User: What chemical problem does this site on NapD, a chaperone from an unclassified Thalassotalea, pose for a nanobody?

Reply: The site is largely beta strand, with nonpolar side chains beside exposed backbone and charged groups. A binder has to cover the greasy parts while satisfying their polar neighbours. All structures and binding effects discussed here are computed, not measured.

User: These are the sequences, each numbered sequentially, with no antibody numbering scheme.

Target: MSETQEYHIASFISQIDVSQKDAAMQSIADTPGAEIHASNEQGKVVFTLEADNQGVIGQRADQLKLAPGMLTLAPVYHQYIEE

Starting nanobody: QVQLQESGGGLVQAGGSLRLSCAASGTLSDFYIMGWYRQAPGKERELVAGIDDDDFTFYADSVKGRFTISRDNAKNTVYLQMNSLKPEDTAVYYCAVQDLSSDSYSYSDLYWGQGTQVTVSS

Co-folded model of the target and the binder:
Amino acid sequence: MSETQEYHIASFISQIDVSQKDAAMQSIADTPGAEIHASNEQGKVVFTLEADNQGVIGQRADQLKLAPGMLTLAPVYHQYIEE
Amino acid sequence: QVQLQESGGGLVQAGGSLRLSCAASGTLSDFYIMGWYRQAPGKERELVAGIDDDDFTFYADSVKGRFTISRDNAKNTVYLQMNSLKPEDTAVYYCAVQDLSSDSYSYSDLYWGQGTQVTVSS
Repeated sequence: MSETQEYHIASFISQIDVSQKDAAMQSIADTPGAEIHASNEQGKVVFTLEADNQGVIGQRADQLKLAPGMLTLAPVYHQYIEE
Repeated sequence: QVQLQESGGGLVQAGGSLRLSCAASGTLSDFYIMGWYRQAPGKERELVAGIDDDDFTFYADSVKGRFTISRDNAKNTVYLQMNSLKPEDTAVYYCAVQDLSSDSYSYSDLYWGQGTQVTVSS
């Protein structure tokens, strides 16, 4: 029988352009499965993406890489969560 | 290549404290994260705390307010101060370094220490 739905979560660290901070933060918040976990006034952000598979997470991360004000975006190793 | 040497694990009573150390050797890029992960028996390895090349720190929700990550002035040794320890903090703790200058999502630039056991008895 099929197991429970797999849940994948990945963490990312980004540097955003502070002059476009509201737009960049909103782009993250609007991304399905995203949650912001840490940020500072210098434009560093750590957030997670949760989805049913790694391919969706990668696609969403690639789209965020192109968002206005997103200067850098890199994955941070994270566990897969079984829930 | 980066090599990591961990120390500081051990057995401690609940409510106690431990300080883990991790020294990195080798060549680090301009953009990296050093951090701590932990793995309890039967569980996946999970992020505990990280510190980037610019001293930006972040923590798992389960350890916020109890654990503090820091780095020495030479920026090649990180510390994890663990206070108010609970039995559920029992795990093997791994130091890790991740090179962020790659555009790869493969995590091929992730380096691990051998792990240090932390056991918290009730």

The first variant is D52P+L100F+L110Y. In CDR2, Asp52 touches target Ile13 and forms a salt bridge with Lys44. In CDR3, Leu100 meets target Ile13 and Ala74, and Leu110 meets Tyr77. How is the bound state affected?

Reply: It is predicted to be greatly destabilised, with no reliable pose. Proline cannot keep the salt bridge, and the larger rings may crowd the strands.

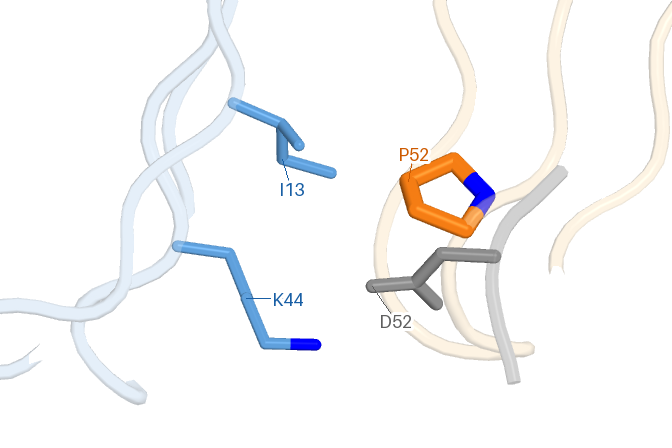
D52P near target Ile13 and Lys44, overlaid on the earlier pose, with the old side chain gray, the new one orange and target residues blue. These views use one predicted model apiece and draw its polar contacts as dashes; a bond that most other predictions lack is treated as absent in the text.

User: In CDR3, Gln98 hydrogen-bonds to the backbone of target Pro75 and Tyr77, Tyr105 touches Pro75 and bonds to Asp62, and Ser108 has no steady partner. Does Q98R+Y105L+S108D bind less well than the starting design?

Reply: Yes, less well in the prediction. Arg98 keeps the Pro75 bond, Leu105 rests on target Phe12 and Pro75, and Asp108 finds no partner. The Asp62 bond goes, as do those from binder positions 37 and 98 to the Tyr77 backbone, which may explain the decline.

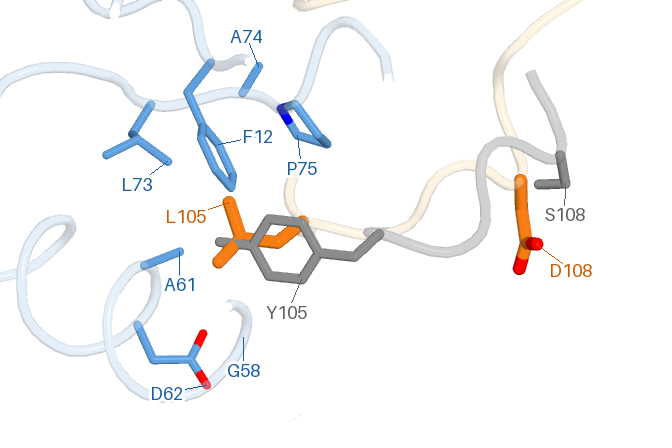
Y105L and S108D, with target Phe12, Asp62 and Pro75.

User: CDR2's Phe56 lies against target Ile13, Ala38 to Asn40, and Lys44 to Val46. Leu100 covers Ile13 and Ala74, and CDR3's Asp103 pairs with Lys65. True or false: F56I+L100P+D103S would outperform the starting design.

Reply: False, it is expected to fall far short, with no convincing complex. Losing a broad ring and a charge pair while constraining the loop offers several possible causes.

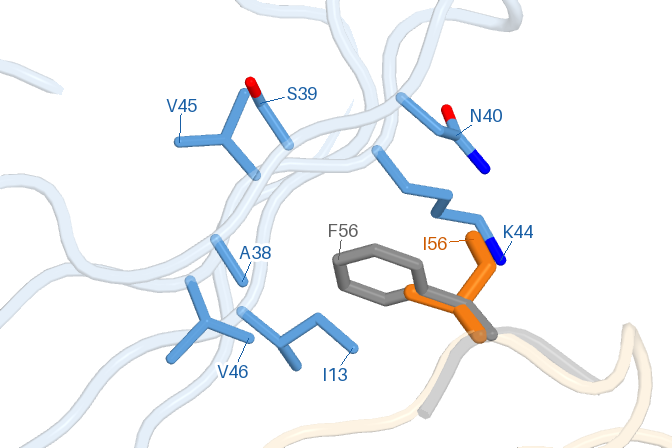
F56I overlaid beside target Ile13, Asn40 and Val46.

User: Gln98 bonds to the target backbone and touches Val76, while CDR3's Tyr107 lies against Pro75 and Tyr77. Does Q98R+Y107N make a better or a worse binder?

Reply: A far better one by prediction, and both replacements carry forward. Arg98 rests on Pro75, while Asn107 contacts target Tyr77 and His78 and hydrogen-bonds to the His78 backbone. Binder Tyr32 gains contacts, although Tyr37 loses its bond. Since Q98R also appears in a weaker variant, the small amide reaching the backbone is a plausible, unproven cause.

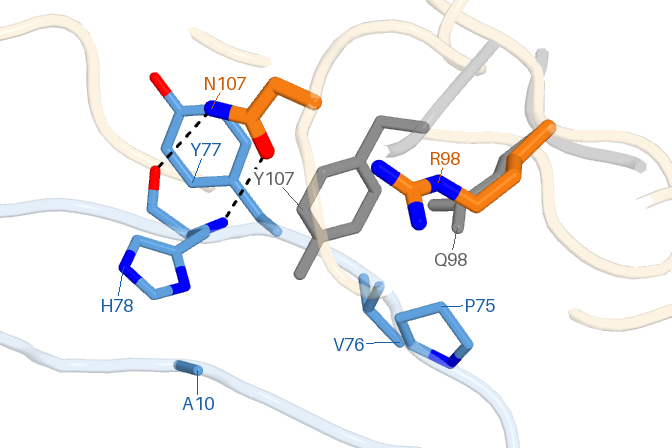
Y107N and Q98R beside target Pro75, Tyr77 and His78.

User: CDR1's Ile33 touches target Ile13 and Val76, and CDR2's Asp53 grazes Lys44. Tyr105 now spans target Phe12, Pro75 and a helix, bonding to Asp62 and Lys65. Does I33V+D53N+Y105L retain less affinity than the best design so far?

Reply: No, it is predicted to hold more, and all three replacements stay. Val33 keeps both contacts, Asn53 has no steady partner, and Leu105 settles against target Phe12, Gln54 and Ile57. Binder Tyr32 loses its new contacts, but Phe56, Arg98 and Leu100 add some. Leucine may suit this nonpolar patch, though its earlier appearance in a weaker variant suggests that context matters.

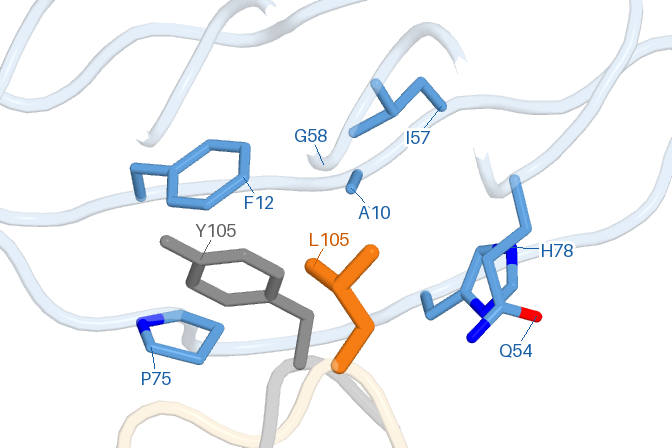
Y105L beside target Phe12, Gln54 and Ile57.

User: Phe56 covers the strands around target Ile13, and Arg98 touches Pro75 and Val76, bonding to the Val76 backbone. What does F56Y+R98I do to the bound state?

Reply: It strongly destabilises the modelled complex, leaving no dependable pose. Isoleucine has no side-chain hydrogen-bond donor, and tyrosine's hydroxyl may not fit.

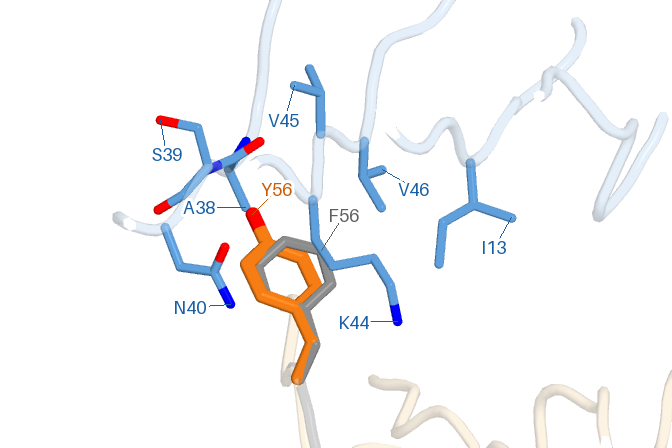
F56Y overlaid beside target Ile13, Ser39 and Lys44.

User: With Arg98 on target Pro75 and Val76, and Leu110 on Tyr77, does R98F+L110I bind less well?

Reply: Yes, much less well in the prediction, and no clear pose emerges. Phenylalanine cannot donate a side-chain hydrogen bond, and isoleucine's branching may fit Tyr77 poorly.

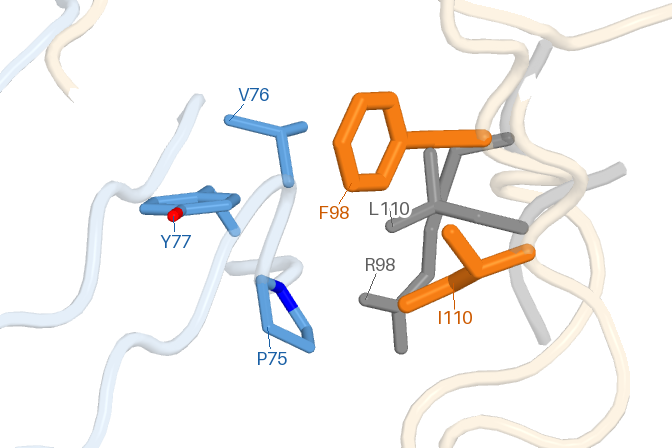
R98F and L110I near target Pro75, Val76 and Tyr77.

User: Val33 meets target Ile13 and Val76, CDR3's Ser102 brushes Ala74 and Pro75, and Leu110 meets Tyr77. True or false: V33A+S102N+L110P would outperform the best design so far.

Reply: False, it is expected to do far worse, and its placement is uncertain. Alanine may leave a gap, and proline may distort CDR3.

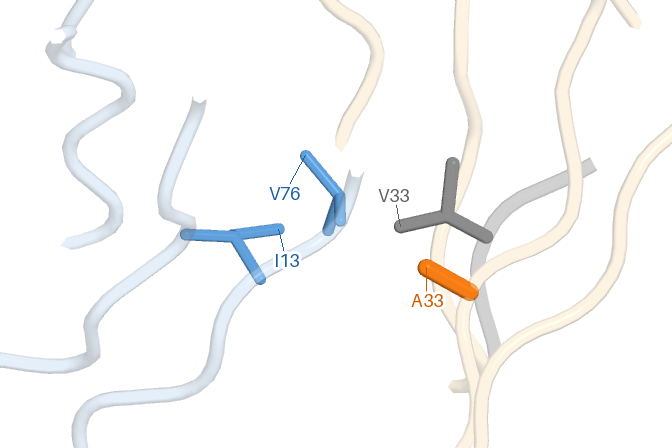
V33A near target Ile13 and Val76.

User: Ser102 skims the target, Asp103 pairs with Lys65, and Asn107 bonds to the His78 backbone. Is S102R+D103T+N107D a better or a worse binder?

Reply: A worse one, as modelled. Arg102 still only skims, Thr103 loses the salt bridge, and Asp107 loses the backbone bond. Aspartate lacks asparagine's donor group, so two missing polar links probably account for this.

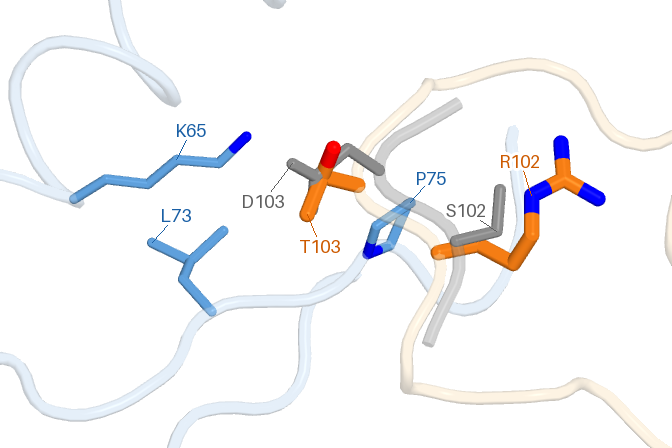
D103T and S102R with target Lys65, Leu73 and Pro75.

User: Phe56 lies across the target's strands, and Ser102 brushes Ala74 and Pro75. Does F56Y+S102R retain less affinity?

Reply: Yes, far less is predicted, with no trustworthy pose. S102R leaves the complex intact in the previous variant, so suspicion falls on the added hydroxyl.

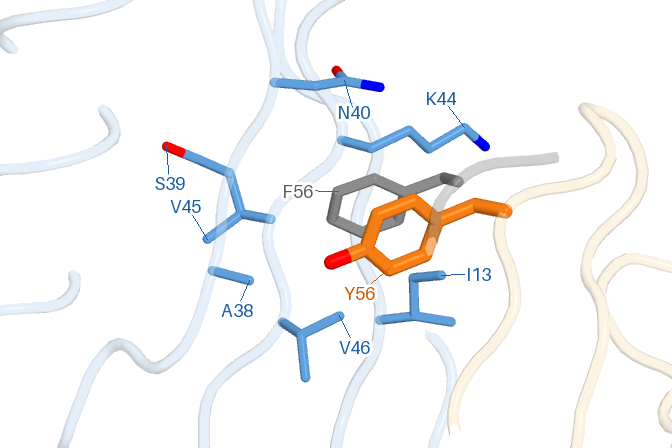
F56Y near target Ile13, Asn40 and Val46.

User: F56L+S102G+L110V changes the ring on target Ile13, the serine near Pro75 and the leucine on Tyr77. How does the bound state respond?

Reply: It is predicted to be severely destabilised and poorly defined. Smaller side chains probably cover both nonpolar patches less fully, and glycine may loosen the loop.

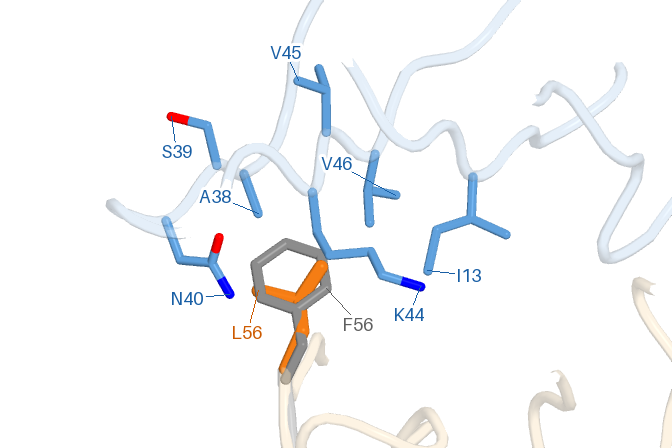
F56L near target Ile13, Val45 and Val46.

User: CDR2's Asp54 pairs with target Lys44, which Phe56 also touches, and Leu110 rests on Tyr77. Does D54E+F56W+L110E bind less well?

Reply: Yes, its computed binding is much weaker, with no settled pose. Tryptophan may be too bulky, and Glu110 puts charge where a nonpolar contact was.

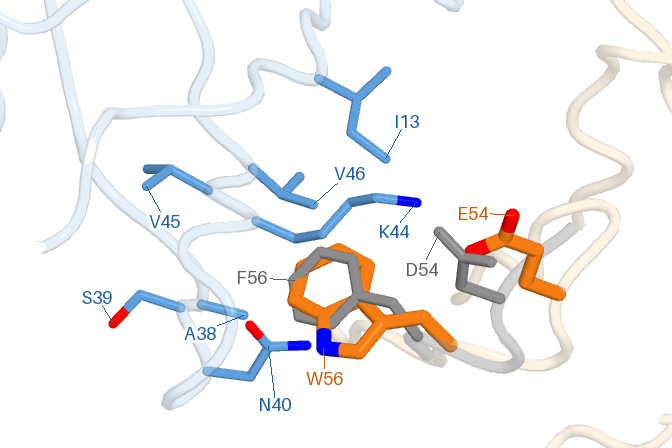
F56W and D54E near target Ile13 and Lys44.

User: Asp54 holds target Lys44, while Phe56 and Leu100 share Ile13. True or false: D54T+F56Q+L100E would outperform the best design so far.

Reply: False, it is predicted to trail badly, without a credible complex. A salt bridge is removed, and polar groups presumably cover Ile13 poorly.

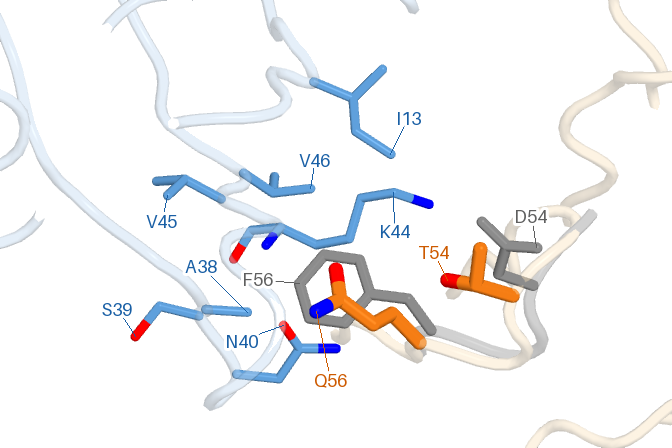
F56Q and D54T overlaid near target Ile13 and Lys44.

User: Arg98 and Asn107 bond to the backbone of target Val76 and His78, and CDR3's Ser104 grazes Pro75. Is R98Y+S104A+N107S better or worse?

Reply: Far worse in the prediction, with no reliable arrangement. Tyrosine and serine can form hydrogen bonds, but perhaps not with the required reach and direction.

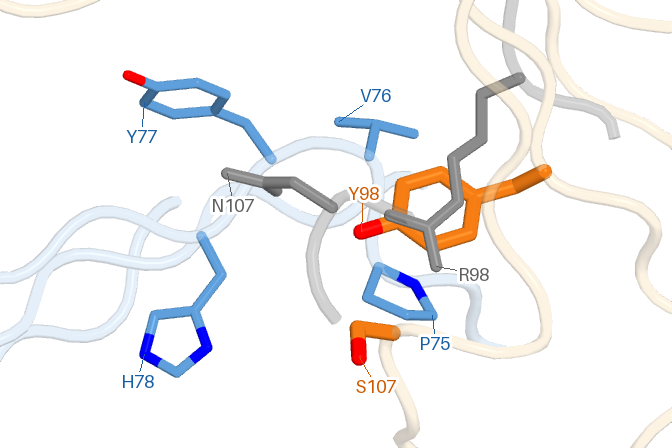
R98Y and N107S near target Val76, Tyr77 and His78.

User: Phe56 touches target Ile13 and the neighbouring strands, and Asn107 touches Tyr77 and His78. Does F56I+N107S retain less affinity?

Reply: Yes, much less is expected, and the pose is unresolved. Both contacts shrink, and either could be responsible.

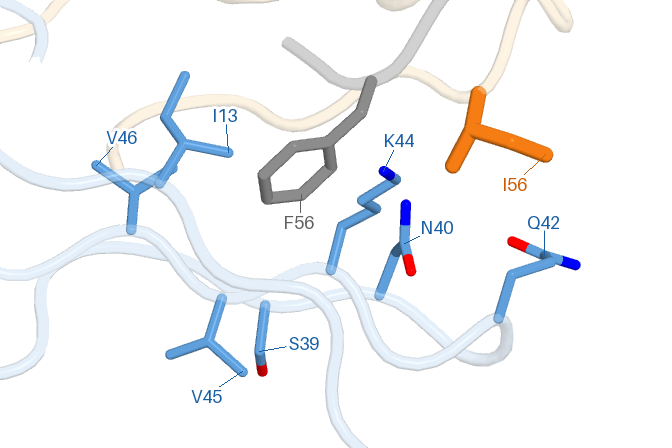
F56I near target Ile13, Lys44 and Val46.

User: Asp52 pairs with target Lys44, Ser104 grazes Pro75, and Leu105 meets Phe12, Gln54 and Ile57. What is the impact of D52S+S104Q+L105W on the bound state?

Reply: It is greatly destabilised in the model. Ser52 loses the salt bridge and Gln104 stays peripheral. Trp105 keeps Phe12 but trades Gln54 and Ile57 for target Gly58, Ala61, Lys65 and Pro75, while binder Val33 leaves Val76. The wider contact apparently cannot offset the losses.

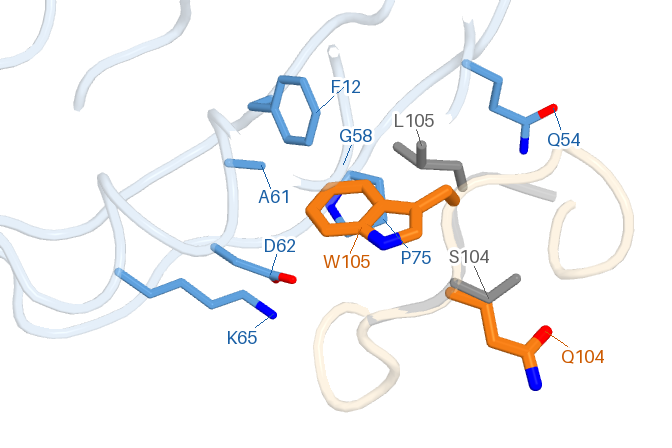
L105W and S104Q with target Phe12, Lys65 and Pro75.

User: CDR1's Leu28 and Phe31 have no steady partners, and Ser102 brushes target Ala74 and Pro75. Does L28I+F31S+S102L bind less well?

Reply: No, it is predicted to bind about as well, and it is not carried forward. Ile28 and Ser31 make no lasting contact, and Leu102 only skims Pro75, which probably explains the tolerance.

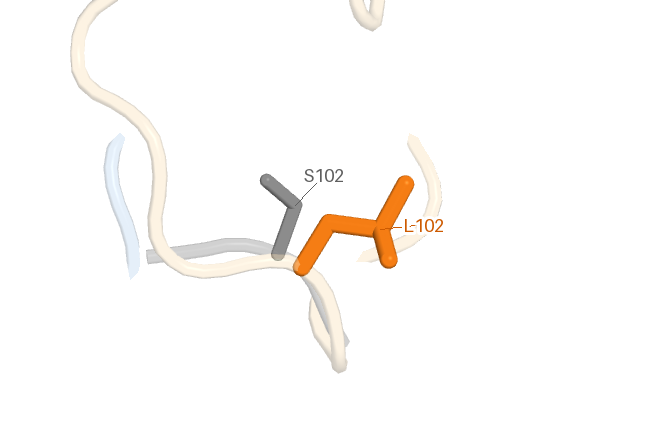
S102L, with no target residue near enough to show.

User: CDR1's Ser29 has no steady partner, Asp103 pairs with target Lys65, and Asn107 bonds to His78. True or false: S29A+D103T+N107D would outperform the best design so far.

Reply: False, it is expected to underperform. Ala29 and Asp107 lack steady contacts, and Thr103 only grazes Lys65. Both variants carrying D103T+N107D decline, which implicates that pair without separating its members.

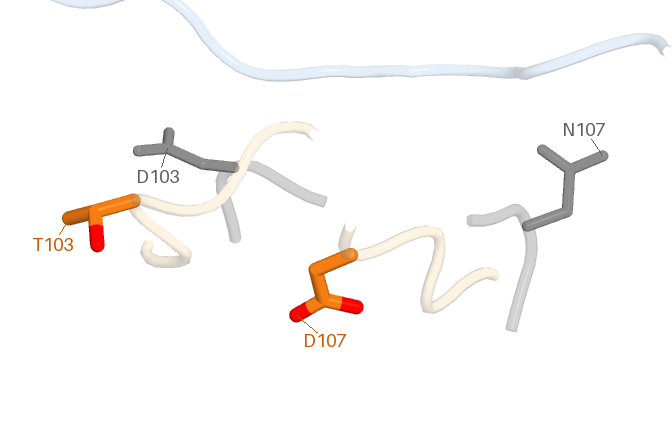
N107D and D103T, with the old binder overlaid on the new pose and no target residue near enough to show.

User: Phe56 covers target Ile13 and Val46, and Leu105 covers Phe12 and Ile57. Does F56I+L105N make a better or a worse binder?

Reply: A far worse one by prediction, with no dependable pose. Isoleucine lacks the flat ring, and asparagine probably suits the nonpolar patch poorly.

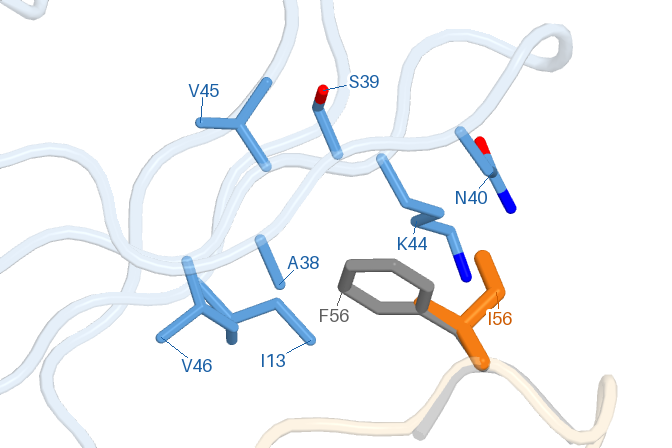
F56I overlaid near target Ile13, Ala38 and Val46.

User: Which design is best overall?

Reply: The one with I33V+D53N+Q98R+Y105L+Y107N, which has a confidently modelled interface and is predicted to bind far better than the start.

Its sequence is: QVQLQESGGGLVQAGGSLRLSCAASGTLSDFYVMGWYRQAPGKERELVAGIDNDDFTFYADSVKGRFTISRDNAKNTVYLQMNSLKPEDTAVYYCAVRDLSSDSLSNSDLYWGQGTQVTVSS

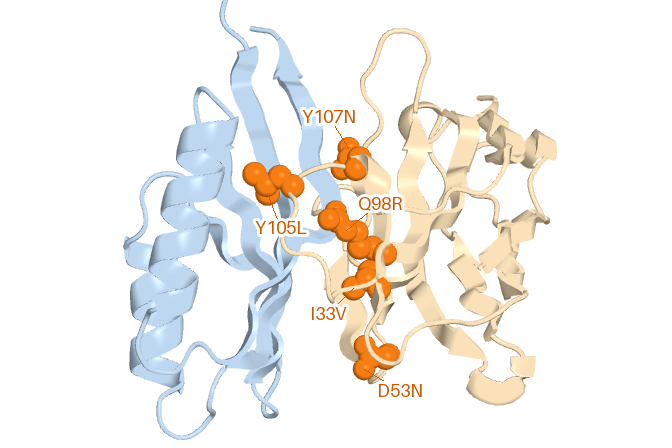
The final complex, with the target pale blue, the binder pale orange and the changed side chains as orange spheres.

User: What does this target want from a binder?

Reply: The predictions favor nonpolar cover for target Ile13 from Val33, Phe56 and Leu100, with Leu105 on Phe12 and Ile57, and Leu110 joining framework Tyr37 and Trp112 on Tyr77. Around these, they favor Arg98 and Asn107 bonding to the target's backbone, Asp52 and Asp54 pairing with Lys44, and Asp103 with Lys65. Peripheral binder positions 28, 31 and 102 appear more forgiving.

The predictions argue against removing those salt bridges or backbone bonds, placing charge on the nonpolar patches, or replacing Phe56 or Leu110, even with similar residues. Because every variant combines replacements, each preference remains an inference.